Nanobody edits against a Wolbachia leucine-rich repeat protein

The target, a leucine-rich repeat domain-containing protein from Wolbachia (possibly one domain of it): MNFSEYVKENKLFLTNVRVDINQLISFLQENKNITELSLENCHIGDEGAKALADGNLTNLTLLDLNSNHIG

The starting nanobody binder, numbered sequentially along its chain: EVQLVESGGGLVQAGGSLRLSCAASGSTSRVGAQRWYRQAPGKQRELVASIRSSGSTDYVDSVKGRFTISRDNAENTLYLQMNSLKPEDTAVYYCWDIIRGGGIYSYWGQGTQVTVSS

Predicted starting complex, target first:
């Protein structure tokens, strides 16, 4: 998946795609200009949400995982 | 709704200690890491300390050995124990958390001022 196609300025917004959490974390670690992440209906589950939340993504100051069927 | 409220800041002489608290309100369950950041006048906000859901911690080099991040899950409170304070630690300190409410979102507290006089 090419995450850069979904980046606008400092924001990464993904919707209605299956996301490999490890690839997403690696991308965010390599692109520290991205400070806001929003995922909509990306099927990341509770484990995916914890991985994002516990990742070493210290430039990430906004995390919005609404509508990911987490729970 | 979820609110994060910092407390414990203030004026302290160099070499002194302060303990910051960050309380989360509302019906919540925590997801992931909890962090302290700080922002000195004219500088960008920087990470100070992080504690993961596992309990493992990370610190910026300038505070290692002096600051300790911890939490009390029963009281839903995050702490930062700051010892051997230096004037360069002067900043507004912010807590940051990821909390499940109606969804999962990151939250910032309003900040608490720490001023270290020489």
């Amino acid at each position: 998946m090419n995450f850069s196609e979904y980046v606008k300025e400092n924001k990464l917004f993904l919707t209605n795609v299956r996301v490999d959490i490890n690839q997403l974390i690696s991308f965010l670690q390599e692109n520290k200009n991205i400070t806001e992440l929003s995922l909509e209906n990306c099927h990341i589950g509770d484990e995916g949400a914890k991985a994002l939340a516990d990742g070493n993504l210290t430039n990430l100051t906004l995390l919005d995982l609404n509508s990911n069927h987490i729970g | 709704e979820v609110q994060l409220v910092e407390s414990g800041g203030g004026l302290v002489q160099a070499g002194g200690s302060l303990r910051l608290s960050c309380a989360a309100s509302g019906s919540t369950s925590r997801v992931g890491a909890q962090r302290w950041y700080r922002q000195a006048p004219g500088k960008q906000r920087e990470l100070v300390a992080s504690i993961r859901s596992s309990g493992s911690t990370d610190y910026v080099d300038s505070v290692k050995g002096r600051f300790t991040i911890s939490r009390d899950n029963a009281e839903n409170t995050l702490y930062l124990q700051m010892n051997s304070l230096k004037p360069e630690d002067t900043a507004v300190y912010y807590c940051w958390d990821i909390i499940r409410g109606g969804g999962i979102y990151s939250y910032w507290g309003q900040g608490t001022q720490v001023t270290v006089s020489s």

Every structure and binding effect described here is computed, not measured.

1. What happens when the binder's alanine 33 (CDR1) is changed to leucine and isoleucine 104 (CDR3) to histidine? Neither has known contacts, since the starting design cannot be placed reliably on the target. The mutant comes out behind in the prediction. Its placement is also uncertain, so contacts offer no explanation.

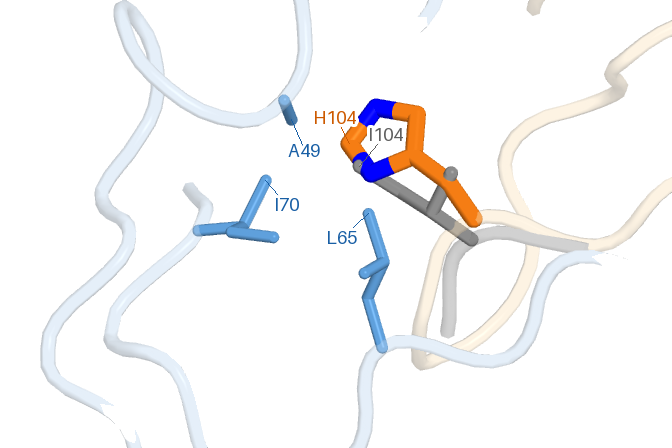
Isoleucine 104 to histidine near target Ala49, Leu65 and Ile70, with old side chains gray, new ones orange and target residues blue. Each close-up shows one of several predicted models, with close polar atoms joined by dashes; only those that persist from model to model count as bonds in the text.

2. How does the starting design respond to tryptophan 96 to glutamine and isoleucine 98 to glycine? Both CDR3 residues lack established partners. The pair is computed to be unfavorable. No dependable pose emerges, so a cost from shedding hydrophobic surface is only a guess.

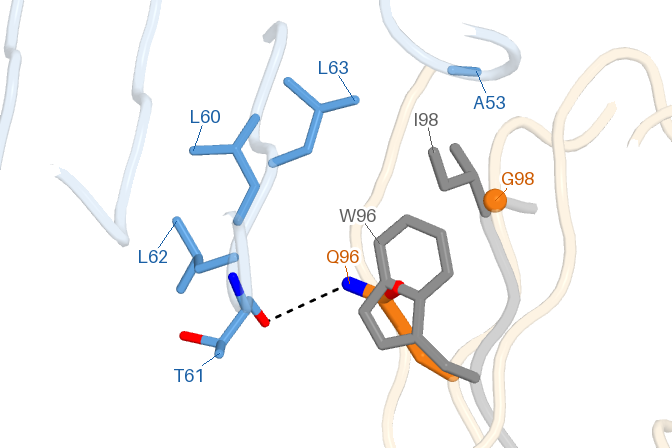
Tryptophan 96 to glutamine and isoleucine 98 to glycine, with target Ala53 and Leu60 through Leu63.

3. What follows from glycine 32 to arginine and alanine 33 to asparagine in CDR1, plus arginine 100 to isoleucine in CDR3? Their original contacts are likewise unknown. The edits are expected to hurt. The complex stays unresolved, and no single edit can be blamed.

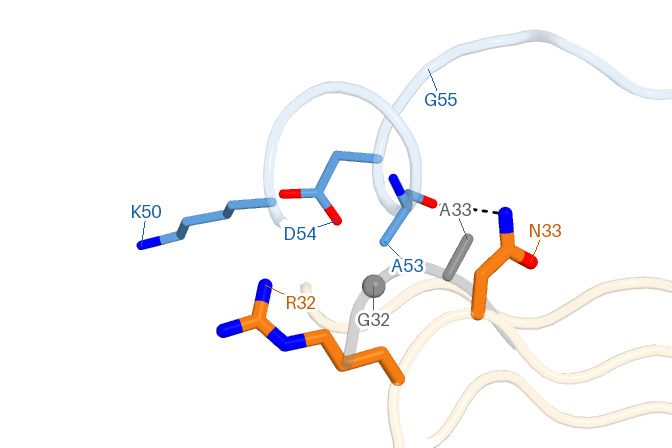
Alanine 33 to asparagine and glycine 32 to arginine, with target Lys50, Ala53, Asp54 and Gly55.

4. What if glycine 32 to arginine is paired with arginine 35 to leucine? Neither CDR1 position has a defined partner. In the prediction, this mutant falls behind. It gives no trustworthy pose to interpret, and the starting sequence remains the working design.

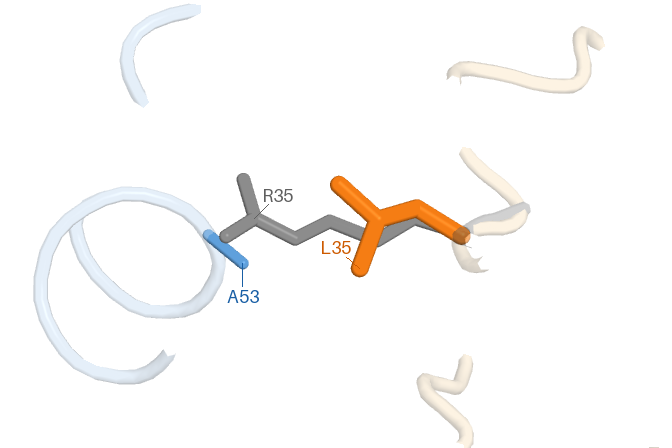
Arginine 35 to leucine near target Ala53, with the old binder superimposed on the new pose.

5. What does valine 31 to tryptophan do alone? This CDR1 valine has no assignable contacts. The modelled interface improves, and the mutant becomes the working design. A credible pose appears, with Trp31 lying against the target's helical Ala49, Lys50 and Ala53. The broad ring probably anchors the binder by covering the alanines and the hydrocarbon part of the lysine.

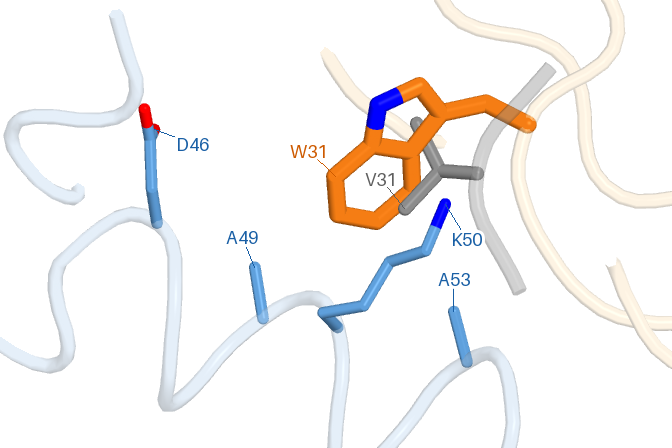
Valine 31 to tryptophan, with target Asp46, Ala49, Lys50 and Ala53.

6. What is the effect of arginine 52 to threonine (CDR2) with isoleucine 98 to valine? Arg52 hydrogen-bonds to the backbone of the target's Asp54, and Ile98 rests on its Ala53. The mutant comes out ahead in the prediction, so both edits carry forward. Thr52 only grazes Asp54, while Val98 touches both Ala53 and the target's strand residue Leu63. The smaller side chain may fit better between helix and strand, though its contribution is not isolated.

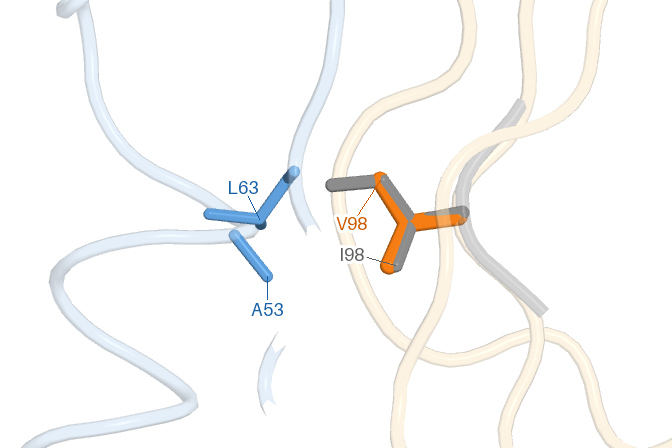
Isoleucine 98 to valine, with target Ala53 and Leu63.

7. How do threonine 52 to lysine, serine 53 to leucine and tyrosine 105 to arginine fare together? In CDR2, Thr52 brushes the target's Asp54 and Ser53 hydrogen-bonds to it through side chain and backbone; in CDR3, Tyr105 leans on the target's Asp64. The trio is computed to be favorable and joins the working design. Lys52 and Leu53 lie against Asp54, Leu53 retains the backbone bond, and Lys52 bonds to the target's Asn56. Arg105 stays against Asp64. Elsewhere, binder Trp31 reaches target Ile70, and Arg35 and Arg100 gain bonds to the backbones of target Gly55 and Gly71, respectively, while some contacts with target Leu60 and Thr61 lapse. Placing positive charges beside aspartates plausibly contributes.

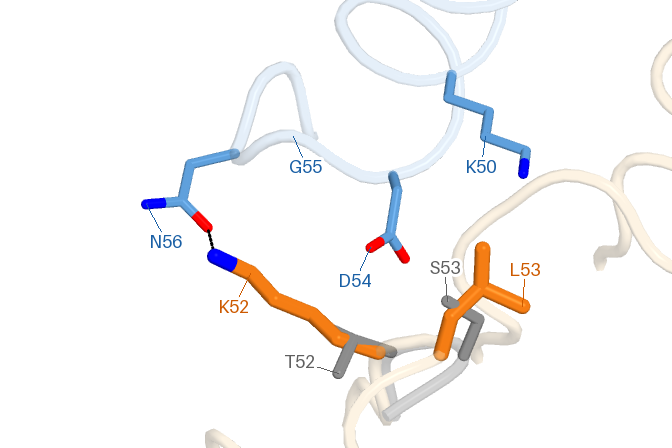
Serine 53 to leucine and threonine 52 to lysine, with target Lys50, Asp54, Gly55 and Asn56.

8. What comes of arginine 35 to glutamine, leucine 53 to lysine and tryptophan 96 to valine? Arg35 bonds to the backbone of the target's Gly55 and Leu57 and touches its Thr58; Leu53 meets target Asp54, and Trp96 bonds to the backbone of target Thr61. The modelled interface deteriorates sharply. The binder can no longer be placed reliably, perhaps because two side chains that grip the target's backbone are replaced at once.

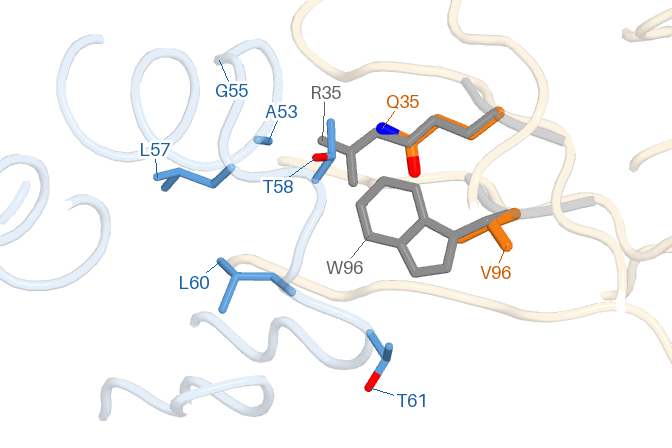
Arginine 35 to glutamine and tryptophan 96 to valine, overlaid on the earlier pose, with target Ala53, Gly55, Leu57, Thr58, Leu60 and Thr61.

9. Where do glycine 32 to alanine, arginine 35 to asparagine and serine 106 to tyrosine lead? Gly32 skims the target's Ala53 and Asp54, Arg35 holds its Gly55–Thr58 loop, and Ser106 in CDR3 touches and hydrogen-bonds to its Leu63. The mutant lands far behind in the prediction. No reliable pose survives. Crowding at 32 or 106, or asparagine's shorter reach, could each be responsible.

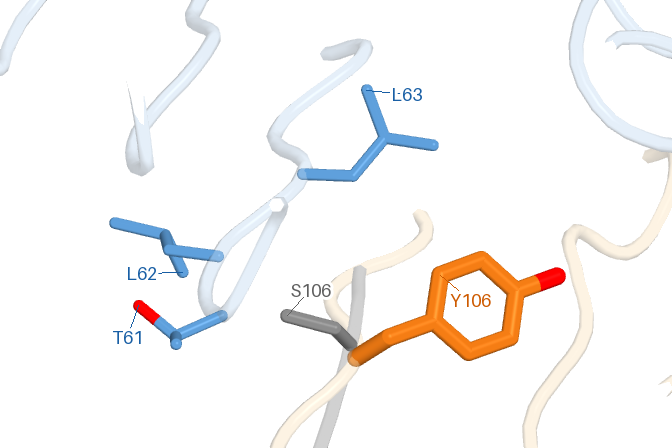
Serine 106 to tyrosine, with target Thr61, Leu62 and Leu63.

10. What about isoleucine 99 to leucine, glycine 101 to serine and serine 106 to glycine, all in CDR3? The first two make no lasting target contact, while Ser106 meets the target's Leu63 through side chain and backbone. These edits are expected to help, and all enter the working design. Leu99 and Ser101 still lack steady partners, and Gly106 keeps only the backbone bond. Binder Trp96 now settles against target Thr61 and Leu63, and binder Ala33 against target Asp54. Removing the serine side chain may allow a closer fit, although the other edits could matter.

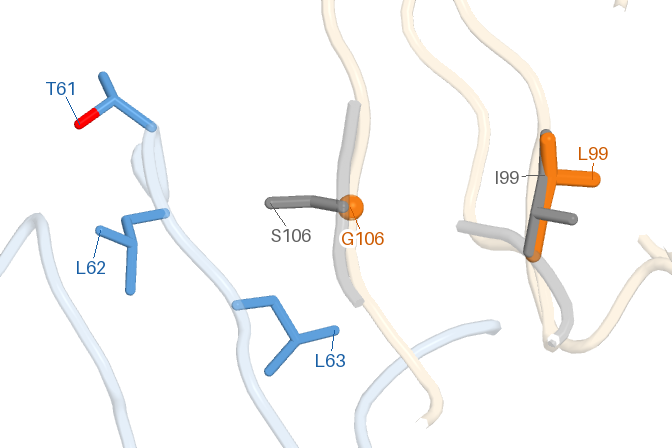
Serine 106 to glycine and isoleucine 99 to leucine, with target Thr61, Leu62 and Leu63.

11. How does the working design take leucine 53 to isoleucine, arginine 100 to leucine and glycine 106 to arginine? Leu53 covers the target's Lys50 and Asp54, Arg100 bonds to the backbone of its Ile70 and Gly71, and Gly106 pairs with its Leu63. The combination is computed to be highly unfavorable. The pose becomes uncertain. Leucine cannot make arginine's side-chain hydrogen bonds, and Arg106 may crowd the target's strand.

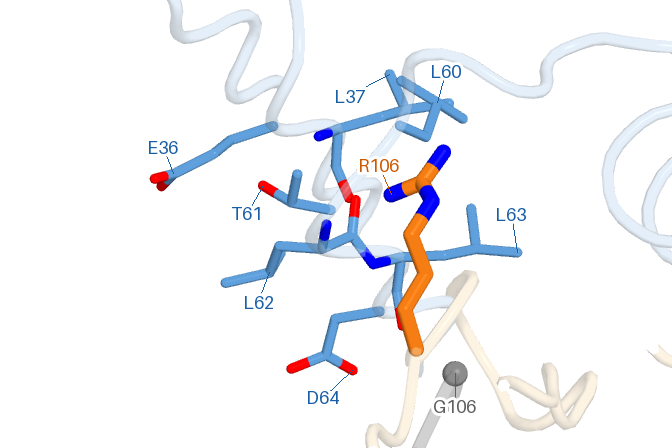
Glycine 106 to arginine, overlaid on the earlier pose, with target Glu36, Leu37 and Leu60 through Asp64.

12. What does glycine 32 to serine do by itself? Gly32 makes only glancing contact with the target's Ala53 and Asp54. The edit is expected to hurt badly. With dependable placement lost after so small a change, this position probably lacks room for a side chain or needs a backbone shape that favors glycine.

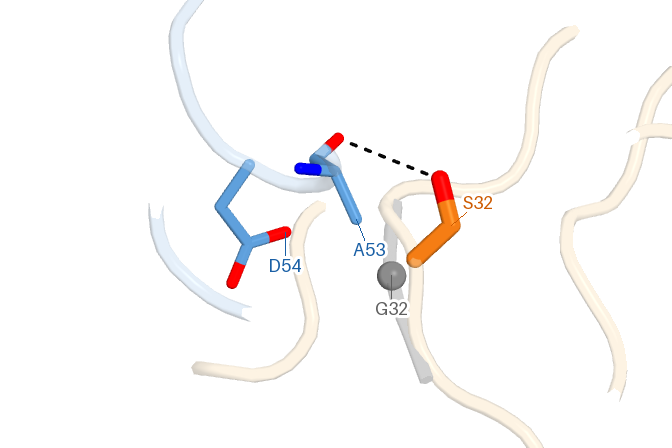
Glycine 32 to serine, with target Ala53 and Asp54.

13. What results from alanine 33 to asparagine with leucine 53 to arginine? Ala33 bonds through its backbone to the target's Ala53 and Asp54, and Leu53 rests on the target's Lys50 and Asp54. The modelled interface deteriorates greatly. Those contacts persist and Asn33 adds a bond to the backbone of target Gly55, but binder Arg35 loses its own bond there, and Arg100 no longer rests on target Ile70. Arg53 also brings positive charge close to Lys50. Repulsion and competition for Gly55 are both plausible causes.

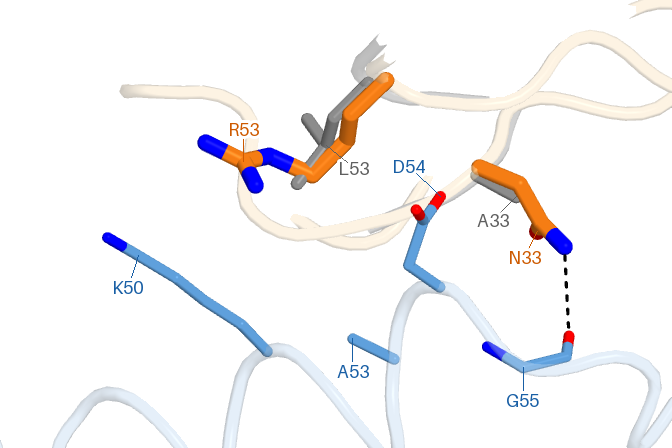
Alanine 33 to asparagine and leucine 53 to arginine, with target Lys50, Ala53, Asp54 and Gly55.

14. What happens with glycine 32 to asparagine and arginine 100 to methionine? Gly32 sits lightly against the target's helix, and Arg100 holds its Ile70 and Gly71. The prediction puts this mutant far behind. It has no convincing pose. Given mutant 12, losing the glycine may suffice, so methionine's share is unclear.

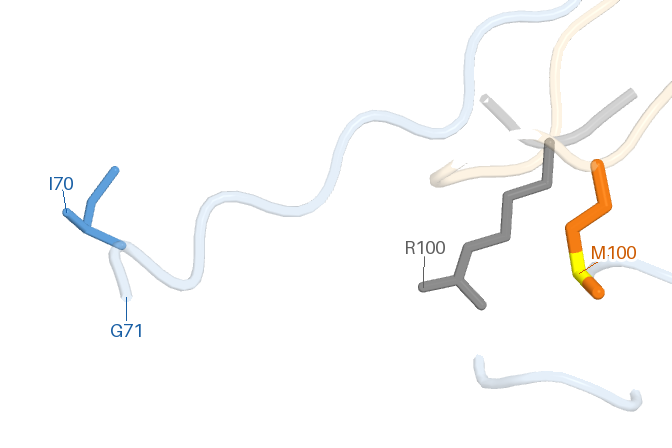
Arginine 100 to methionine, with target Ile70 and Gly71.

15. How does glycine 106 to valine fare alone? Gly106 makes a backbone-to-backbone hydrogen bond with the target's Leu63. The edit is computed to be strongly unfavorable. Val106 keeps the bond and touches target Leu62 and Leu63, but binder Trp96 loses contact with target Thr61 and Leu63, and Ala33 no longer rests on target Asp54. The side chain seems to act as a wedge, undoing the contacts gained in mutant 10.

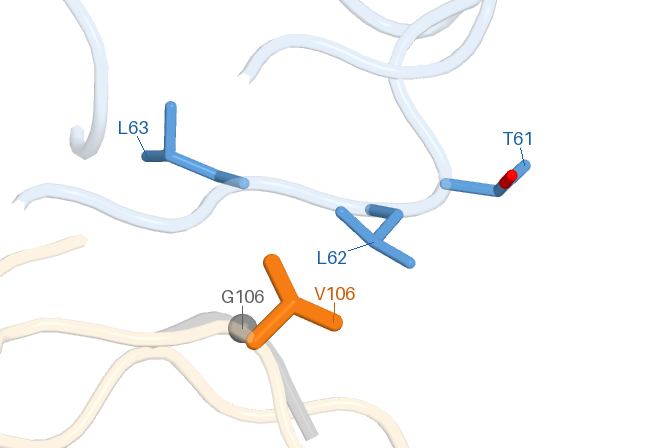
Glycine 106 to valine, with target Thr61, Leu62 and Leu63.

16. What follows from lysine 52 to glutamine, leucine 53 to tyrosine and arginine 100 to threonine? Lys52 touches the target's Asp54, Leu53 its Lys50 and Asp54, and Arg100 its Ile70 and Gly71. Together they are expected to hurt considerably. Gln52 scarcely reaches Asp54, Tyr53 keeps only its backbone bond, Thr100 has no stable partner, and binder Ala33 stops resting on Asp54. Loosening at both the helix and the terminal loop probably explains the result.

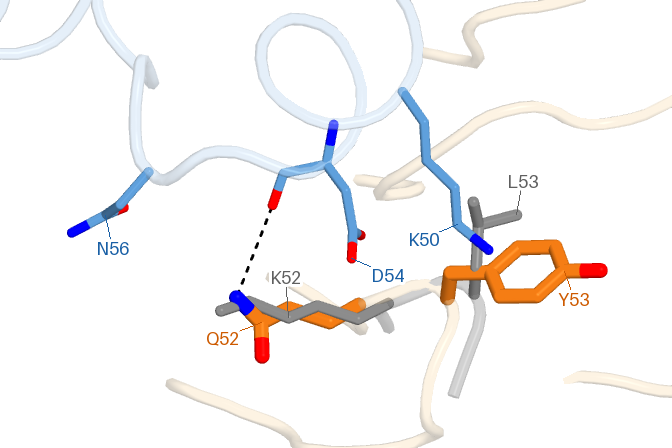
Leucine 53 to tyrosine and lysine 52 to glutamine, with target Lys50, Asp54 and Asn56.

17. What is the effect of tryptophan 31 to isoleucine, leucine 53 to serine and glycine 106 to alanine? Trp31 spans the target's Asp46, Ala49, Lys50 and Ile70, Leu53 covers its Lys50 and Asp54, and Gly106 pairs with its Leu63. The mutant comes out well behind in the prediction. Ile31 reaches only Ala49 and Lys50, Ser53 hydrogen-bonds to Asp54 but leaves Lys50, and Ala106 touches Leu63 while binder Trp96 loses it. Binder Ala33 and Lys52 also stop resting on Asp54. A new salt bridge from binder Arg100 to target Asp46 apparently cannot repay the lost packing.

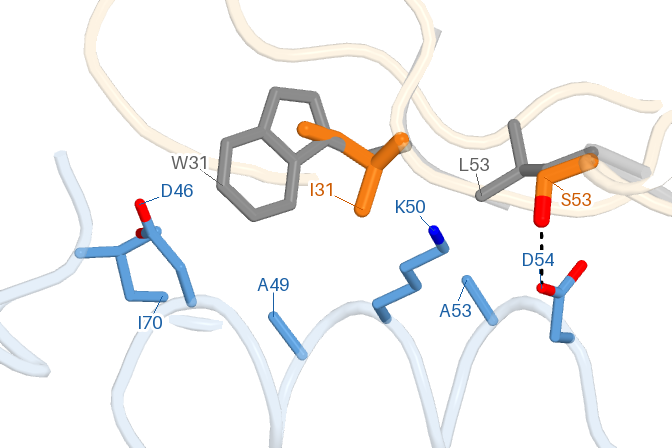
Tryptophan 31 to isoleucine and leucine 53 to serine, with target Asp46, Ala49, Lys50, Ala53, Asp54 and Ile70.

18. What does arginine 35 to phenylalanine do alone? Arg35 bonds to the backbone of the target's Gly55 and Leu57 and lies along its Thr58. The modelled interface deteriorates severely. No reliable pose remains. This loop probably needs a long hydrogen-bond donor, consistent with the leucine, glutamine and asparagine mutants, though those carry other edits.

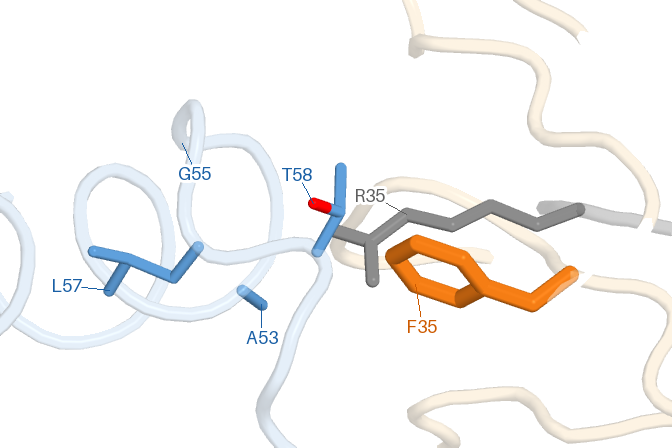
Arginine 35 to phenylalanine, with target Ala53, Gly55, Leu57 and Thr58.

Mutant 10 is the best overall, with a confidently modelled interface, and comes out far ahead of the start in the prediction. It carries Trp31, Lys52, Leu53, Val98, Leu99, Ser101, Arg105 and Gly106.

Its sequence: EVQLVESGGGLVQAGGSLRLSCAASGSTSRWGAQRWYRQAPGKQRELVASIKLSGSTDYVDSVKGRFTISRDNAENTLYLQMNSLKPEDTAVYYCWDVLRSGGIRGYWGQGTQVTVSS

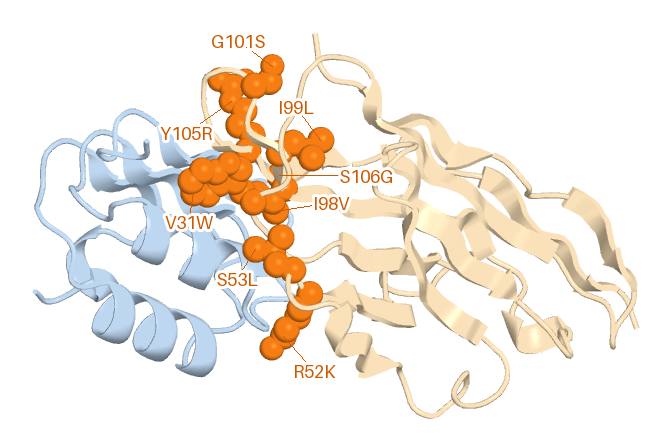
The whole final complex, with the target pale blue, the binder pale orange and side chains that differ from the start as orange spheres.

Against this target, the predictions favor a broad aromatic side chain at binder position 31 to cover the helix, glycine at 32, and arginine at 35 to bond to the Gly55–Thr58 loop backbone. They also favor glycine at 106, which pairs with the target's strand and seems to leave room for binder Trp96 against target Thr61 through Leu63. Single edits support each of these four choices.

Evidence from combined edits points to small Ala33 and hydrophobic Leu53 against the target's helix, compact Val98 between helix and strand, and Arg100 reaching the backbone of target Ile70 and Gly71. Positive Lys52 and Arg105 suit the target's Asp54 and Asp64, with Arg105 forming a salt bridge in the final model. Binder Ile104 extends the backbone pairing to target Leu65, and framework residues Tyr37, Leu47 and Trp108 support the interface at target Thr58 and Thr61.

The predictions argue against side chains at 32 or 106, against replacing Arg35 or shrinking Trp31, and more tentatively against losing Arg100 or putting positive charge at 53, beside the target's Lys50.